# Design review: an antibody Fv against an Aeromonadales heavy-metal-associated domain-containing protein

The target was a heavy-metal-associated domain-containing protein from Aeromonadales: MKVRCDISGLDCPHCAAKLEGLLQKEFAGANLNFAMGSLVLDVNGDGDEEEIVAAAQKIADGFEDGISIELRD

Starting Fv, with residues marked HC (heavy chain) or LC (light chain) and numbered sequentially along each: VH: QVQLVQSGAEVKKPGASVKVSCKASGYSFTVYYIHWVRQAPGQGLEWMGRILVITGITKYAPRLQDRVTMTRDTSTSTVYMELSSLRSEDTAVYYCARFSINIKDKEQVWGQGTTVTVSS VL: DVVMTQSPLSLPVTLGQPASISCKSSQSLVSSEGDTYLNWFQQRPGQSPRRLIYKMSNRDSGVPDRFSGSGSGTDFTLKISRVEAEDVGVYYCMQSLQTPKTFGQGTRLEIK

All structures and binding outcomes here were predictions, with no experimental measurement behind them.

## Round 1: HC 101

Serine in place of HC Ile101 was predicted to bind far worse than the starting template. Isoleucine had rested against target Phe27 and Val43, with a backbone hydrogen bond to Asn44. The variant could not be placed reliably, but serine was probably too small and polar for that hydrophobic patch.

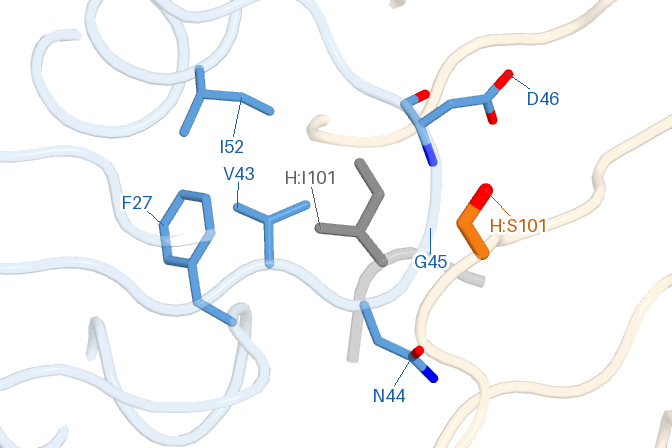
Serine (orange) in place of HC Ile101 (gray), overlaid on the template pose near target Phe27, Val43 and Asn44 (blue). These views use one predicted model apiece and draw its polar contacts as dashes; only those that persist from model to model count as bonds in the text.

## Round 2: HC 29, 55 and 101

Tyrosine in place of HC Phe29, valine in place of HC Thr55 and leucine in place of HC Ile101 were together expected to help, and became the new template. HC 29 moved from target Glu26 to Lys25, and HC 55 from Ala54 to Lys58. Leucine exchanged Phe27 for Ile52 while keeping Val43 and the Asn44 backbone bond. No single mutation could be credited.

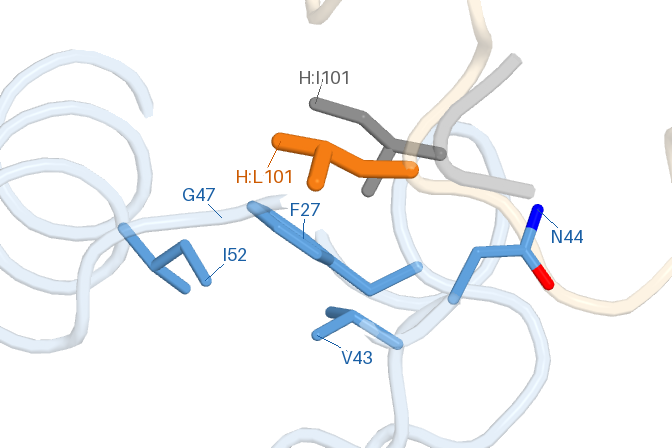
Leucine in place of HC Ile101, with target Phe27, Val43, Asn44 and Ile52.

## Round 3: HC 101

With tyrosine in place of HC Leu101, the predicted effect was strongly negative. Tyrosine still reached target Ile52 but lost Val43 and the Asn44 bond, while HC Asn102 lost its bond to the Glu26 backbone. The bulky ring probably displaced the loop.

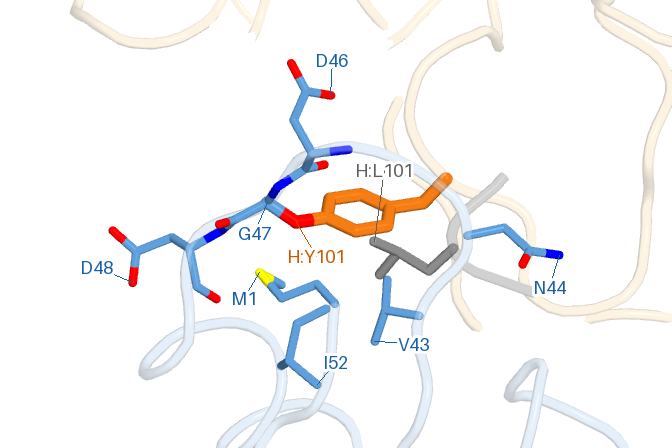
Tyrosine in place of HC Leu101, with target Val43, Asn44 and Ile52.

## Round 4: HC 29 and 58

Phenylalanine in place of HC Tyr29, with alanine in place of HC Thr58, was expected to hurt. Tyrosine had lain against target Lys25 and threonine had only grazed Glu51. Neither replacement held a steady contact, and their effects could not be separated.

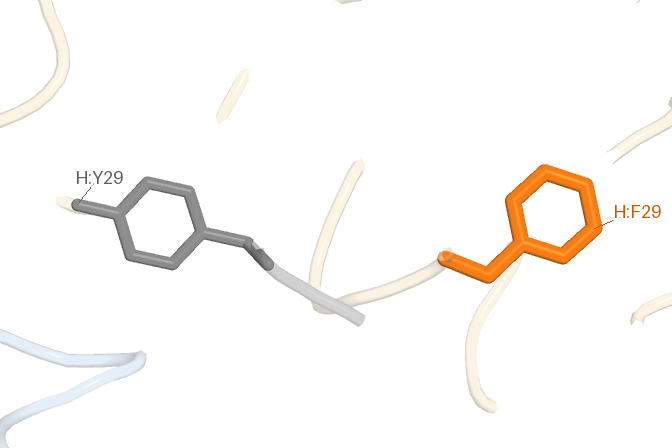
Phenylalanine in place of HC Tyr29, with the template overlaid on the new pose and no target residue near enough to draw.

## Round 5: HC 55 and 103

A variant with glutamate in place of HC Val55 and tyrosine in place of HC Ile103 was predicted to bind far worse. Valine had met target Lys58, and isoleucine had lain along Asp42, Val43 and Asn44. No dependable pose emerged; either the charge or the ring may have disturbed this packing.

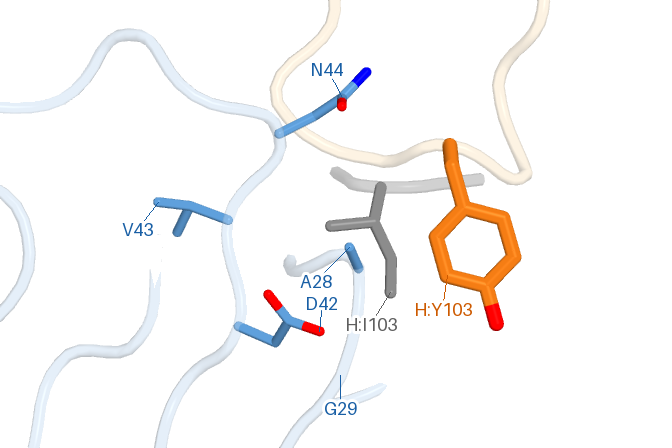
Tyrosine in place of HC Ile103, with target Ala28, Asp42, Val43 and Asn44.

## Round 6: HC 52 and 102

Isoleucine in place of HC Leu52 and histidine in place of HC Asn102 were expected to hurt badly. Leucine had contacted target Glu51, while asparagine had hydrogen-bonded to the Glu26 backbone and, through its own backbone, to Asn44. The new pose was uncertain, and either change of shape could have been responsible.

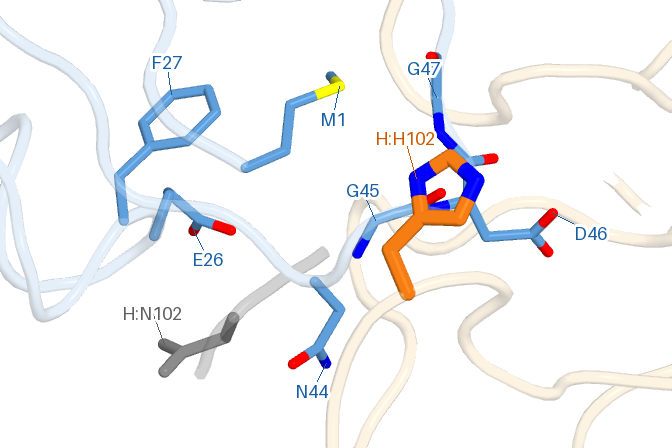
Histidine in place of HC Asn102, overlaid on the template pose near target Glu26, Phe27 and Asn44.

## Round 7: HC 103

Arginine in place of HC Ile103 had a strongly negative predicted effect. It formed a salt bridge with target Asp42 and touched Ala28 and Asn44, but left Val43. HC Asn102 traded its Glu26 and Asn44 bonds for one to the Phe27 backbone, and HC Lys104 lost Ala28. The charge pair apparently could not compensate for a shifted loop.

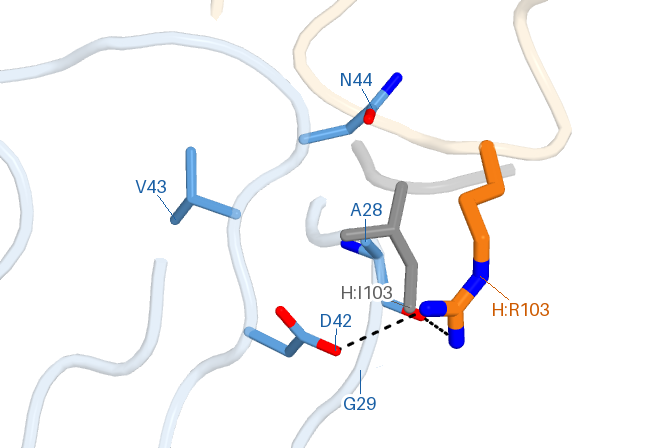
Arginine in place of HC Ile103, with target Ala28, Asp42, Val43 and Asn44.

## Round 8: HC 29, 101 and 103

Phenylalanine in place of HC Tyr29, isoleucine in place of HC Leu101 and valine in place of HC Ile103 gave a variant predicted to bind worse. Phenylalanine touched target Glu26 as well as Lys25, isoleucine exchanged Ile52 for Phe27, and valine kept its predecessor's partners. These modest differences did not single out a cause.

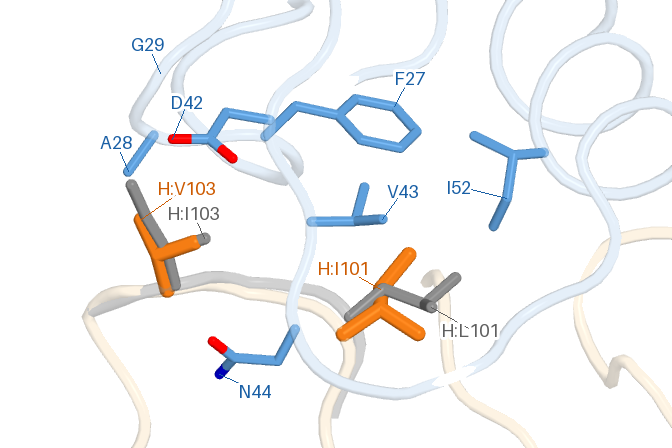
Valine in place of HC Ile103 and isoleucine in place of HC Leu101, with target Phe27, Asp42, Val43 and Ile52.

## Round 9: LC 33

Glycine in place of LC Glu33 was expected to hurt greatly. Glutamate had merely brushed target Lys2, and glycine made no steady contact; elsewhere, HC Val55 lost Lys58. The contacts did not explain so large an effect.

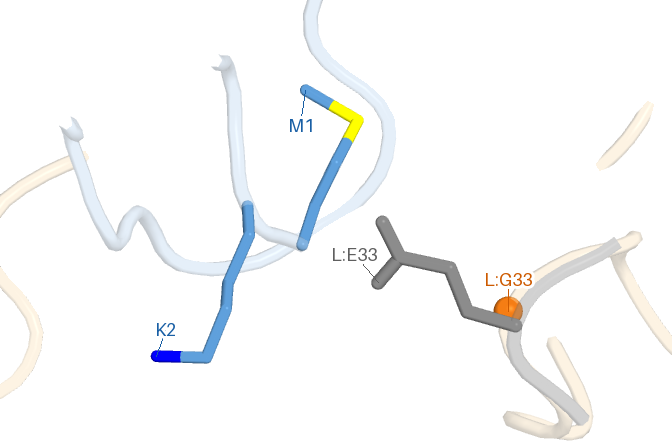
Glycine in place of LC Glu33, with target Met1 and Lys2.

## Round 10: HC 31 and 102

For glutamate in place of HC Val31 and glutamine in place of HC Asn102, the predicted effect was strongly negative. Valine had nestled against target Glu26, Phe27 and Ala55, and asparagine had linked Glu26 and Asn44. Without a reliable pose, repulsion from Glu26 and an overlong amide side chain remained only possible explanations.

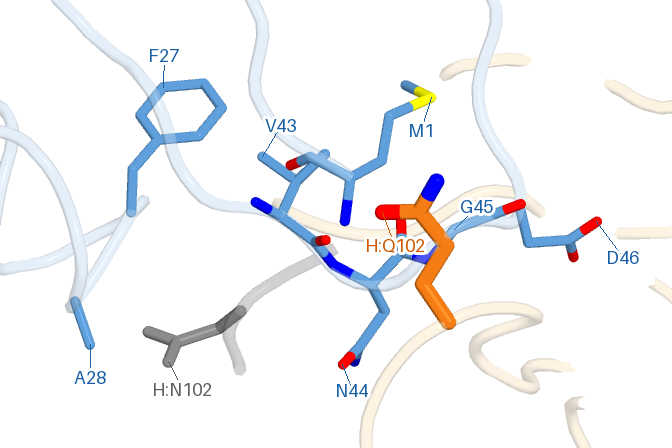
Glutamine in place of HC Asn102, overlaid on the template pose near target Phe27, Ala28 and Asn44.

## Round 11: HC 103

Methionine in place of HC Ile103 was predicted to bind much worse. It left target Asp42, Val43 and Asn44 for Ala28. HC Leu101 gained a backbone bond to Ala28, but HC Asn102 again lost its Glu26 and Asn44 bonds. The resemblance to arginine suggested that long side chains shifted this loop whether charged or not.

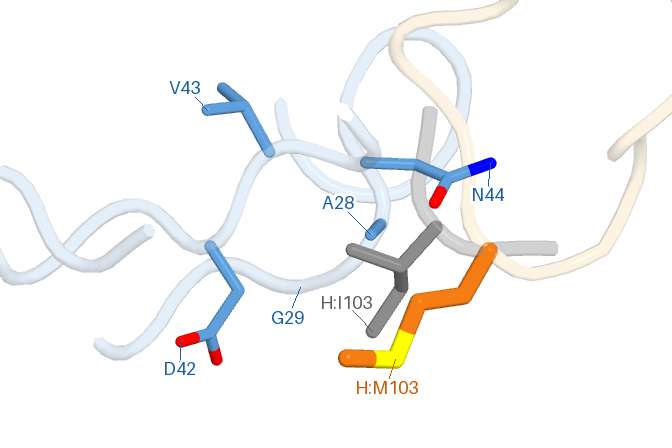
Methionine in place of HC Ile103, with target Ala28, Asp42, Val43 and Asn44.

## Round 12: HC 52

Threonine in place of HC Leu52 was expected to hurt severely. Leucine had leaned on target Glu51, and the variant found no convincing pose. The shorter, more polar threonine probably could not cover that glutamate's methylene groups as well.

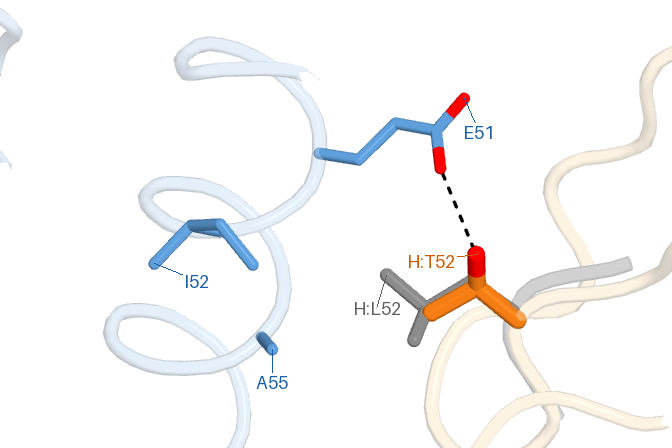
Threonine in place of HC Leu52, with target Glu51, Ile52 and Ala55.

## Round 13: HC 33

With lysine in place of HC Tyr33, the Fv was predicted to bind far worse. Tyrosine had covered target Gly47 and hydrogen-bonded to Glu51 and the Asp48 backbone. The variant's placement was uncertain, but positive charge seemed no substitute for the ring and hydroxyl, even on an acidic surface.

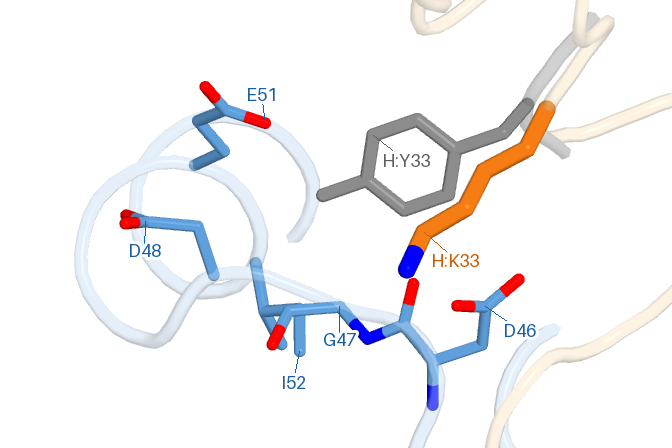
Lysine in place of HC Tyr33, overlaid on the template pose near target Gly47, Asp48 and Glu51.

## Round 14: HC 33, 101 and 105

Isoleucine in place of HC Tyr33, tyrosine in place of HC Leu101 and threonine in place of HC Asp105 had a strongly negative predicted effect. The original tyrosine had engaged target Gly47, Asp48 and Glu51, and the other two had bonded to Asn44 through their backbones. No reliable pose resulted. Round 3 suggested that HC Tyr101 alone could have sufficed.

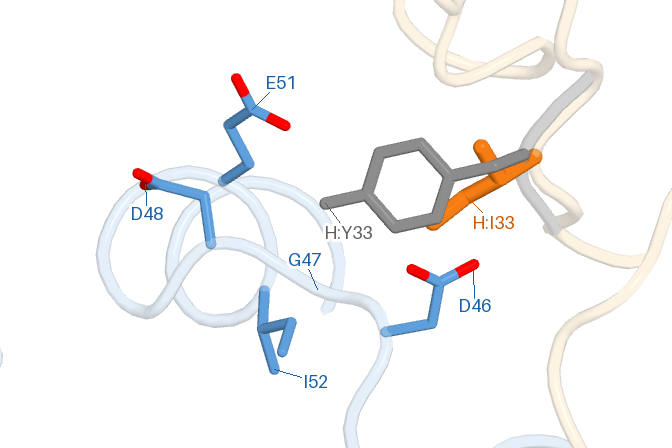
Isoleucine in place of HC Tyr33, overlaid on the template pose near target Gly47, Asp48 and Glu51.

## Round 15: HC 33 and 50

Phenylalanine in place of HC Tyr33, with serine in place of HC Arg50, was expected to hurt greatly. The ring lay against target Asp46, Gly47 and Glu51, but tyrosine's hydrogen bonds and arginine's salt bridge to Glu51 were gone. LC Lys101 also lost its Asp46 salt bridge, and HC Ile103 lost Asp42. Packing alone seemed insufficient for this acidic stretch.

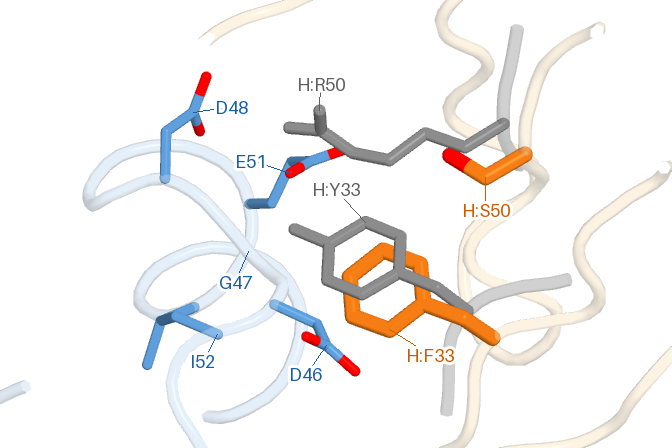
Phenylalanine in place of HC Tyr33 and serine in place of HC Arg50, with target Asp46, Gly47, Asp48 and Glu51.

## Round 16: HC 29 and 108

Phenylalanine in place of HC Tyr29, with valine in place of HC Gln108, was predicted to bind better and became the template. Where tyrosine had rested on target Lys25, phenylalanine only skimmed Lys25 and Glu26. HC 108 had no steady contact before or after. HC Ile54 gained Ile59 and HC Val31 lost Ala55, but the contacts offered no clear explanation.

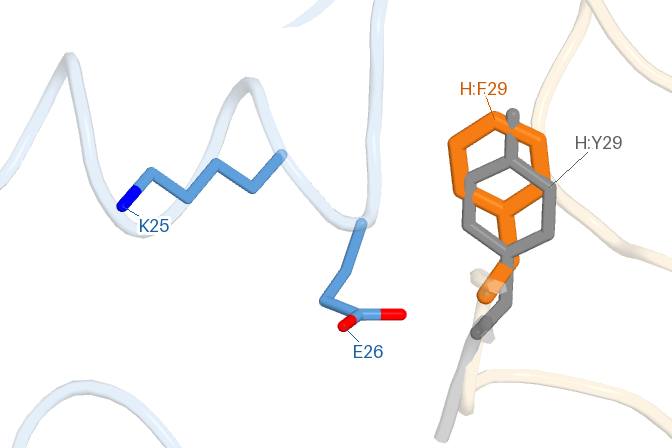
Phenylalanine in place of HC Tyr29, with target Lys25 and Glu26.

## Round 17: LC 101

For histidine in place of LC Lys101, the predicted effect was positive, and the mutation joined the template. Lysine by then only grazed target Asp46, and histidine held no steady contact. HC Lys59 gained a salt bridge with target Glu51, so the benefit may have been indirect.

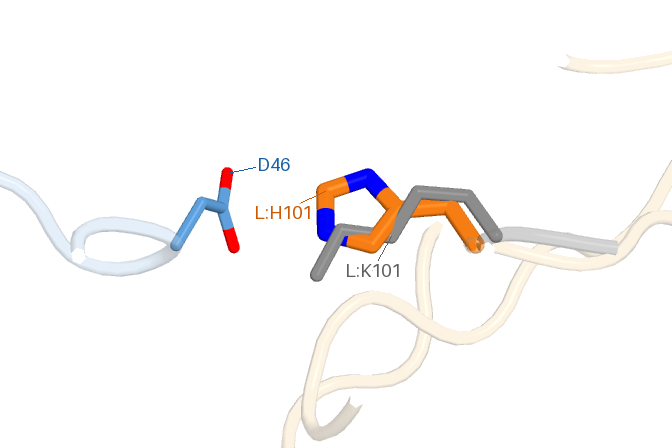
Histidine in place of LC Lys101, with target Asp46.

## Round 18: HC 31

Arginine in place of HC Val31 was expected to hurt badly. It still touched target Glu26 but lost valine's backbone bond there and its Phe27 contact. HC Thr30 also lost its hold on Glu26. The long side chain probably dislodged the loop, which a new salt bridge between LC Glu33 and target Arg4 did not offset.

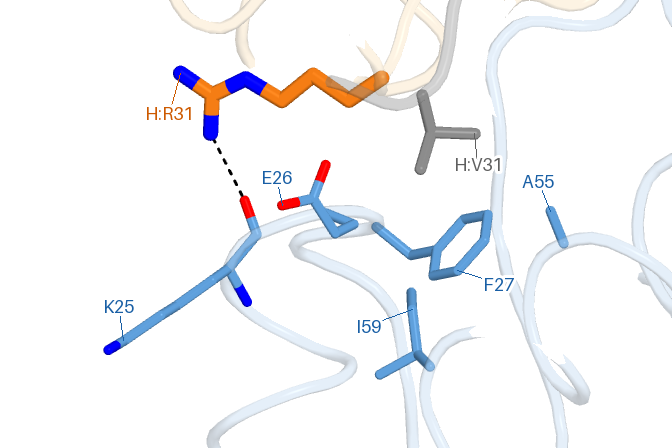
Arginine in place of HC Val31, with target Glu26, Phe27 and Ala55.

## The best design and what the predictions favored

The Round 17 template ranked highest and was predicted to bind far better than the start. It carried valine in place of HC Thr55, leucine in place of HC Ile101, valine in place of HC Gln108 and histidine in place of LC Lys101.

Final sequence: VH: QVQLVQSGAEVKKPGASVKVSCKASGYSFTVYYIHWVRQAPGQGLEWMGRILVIVGITKYAPRLQDRVTMTRDTSTSTVYMELSSLRSEDTAVYYCARFSLNIKDKEVVWGQGTTVTVSS VL: DVVMTQSPLSLPVTLGQPASISCKSSQSLVSSEGDTYLNWFQQRPGQSPRRLIYKMSNRDSGVPDRFSGSGSGTDFTLKISRVEAEDVGVYYCMQSLQTPHTFGQGTRLEIK

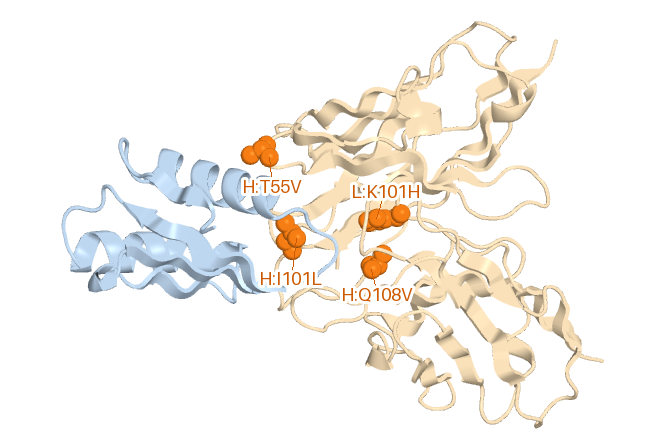
The final complex, with the target pale blue, the binder pale orange and side chains differing from the start as orange spheres.

The predictions favored an HC CDR3 loop whose backbone hydrogen-bonded to target Asn44. It carried branched aliphatic side chains, HC Leu101 against Val43 and Ile52 and HC Ile103 against Asp42 and Val43, with HC Asn102 between them reaching the Glu26 backbone. HC Thr30 and a compact HC Val31 also held Glu26.

At the target's acidic Asp46, Asp48 and Glu51, the favored partners were hydrogen-bond donors and positive charges: HC Tyr33, HC Arg50, HC Lys59 and LC Ser96. Along the target helix from Glu51 to Ile59, they were the aliphatic HC Leu52, HC Ile54, HC Val55 and HC Ile57.

The predictions argued against serine or tyrosine at HC 101, long side chains at HC 31 or HC 103, threonine at HC 52, glycine at LC 33 and replacing HC Tyr33. They favored keeping the loops' hydrogen bonds over gaining a salt bridge at their expense.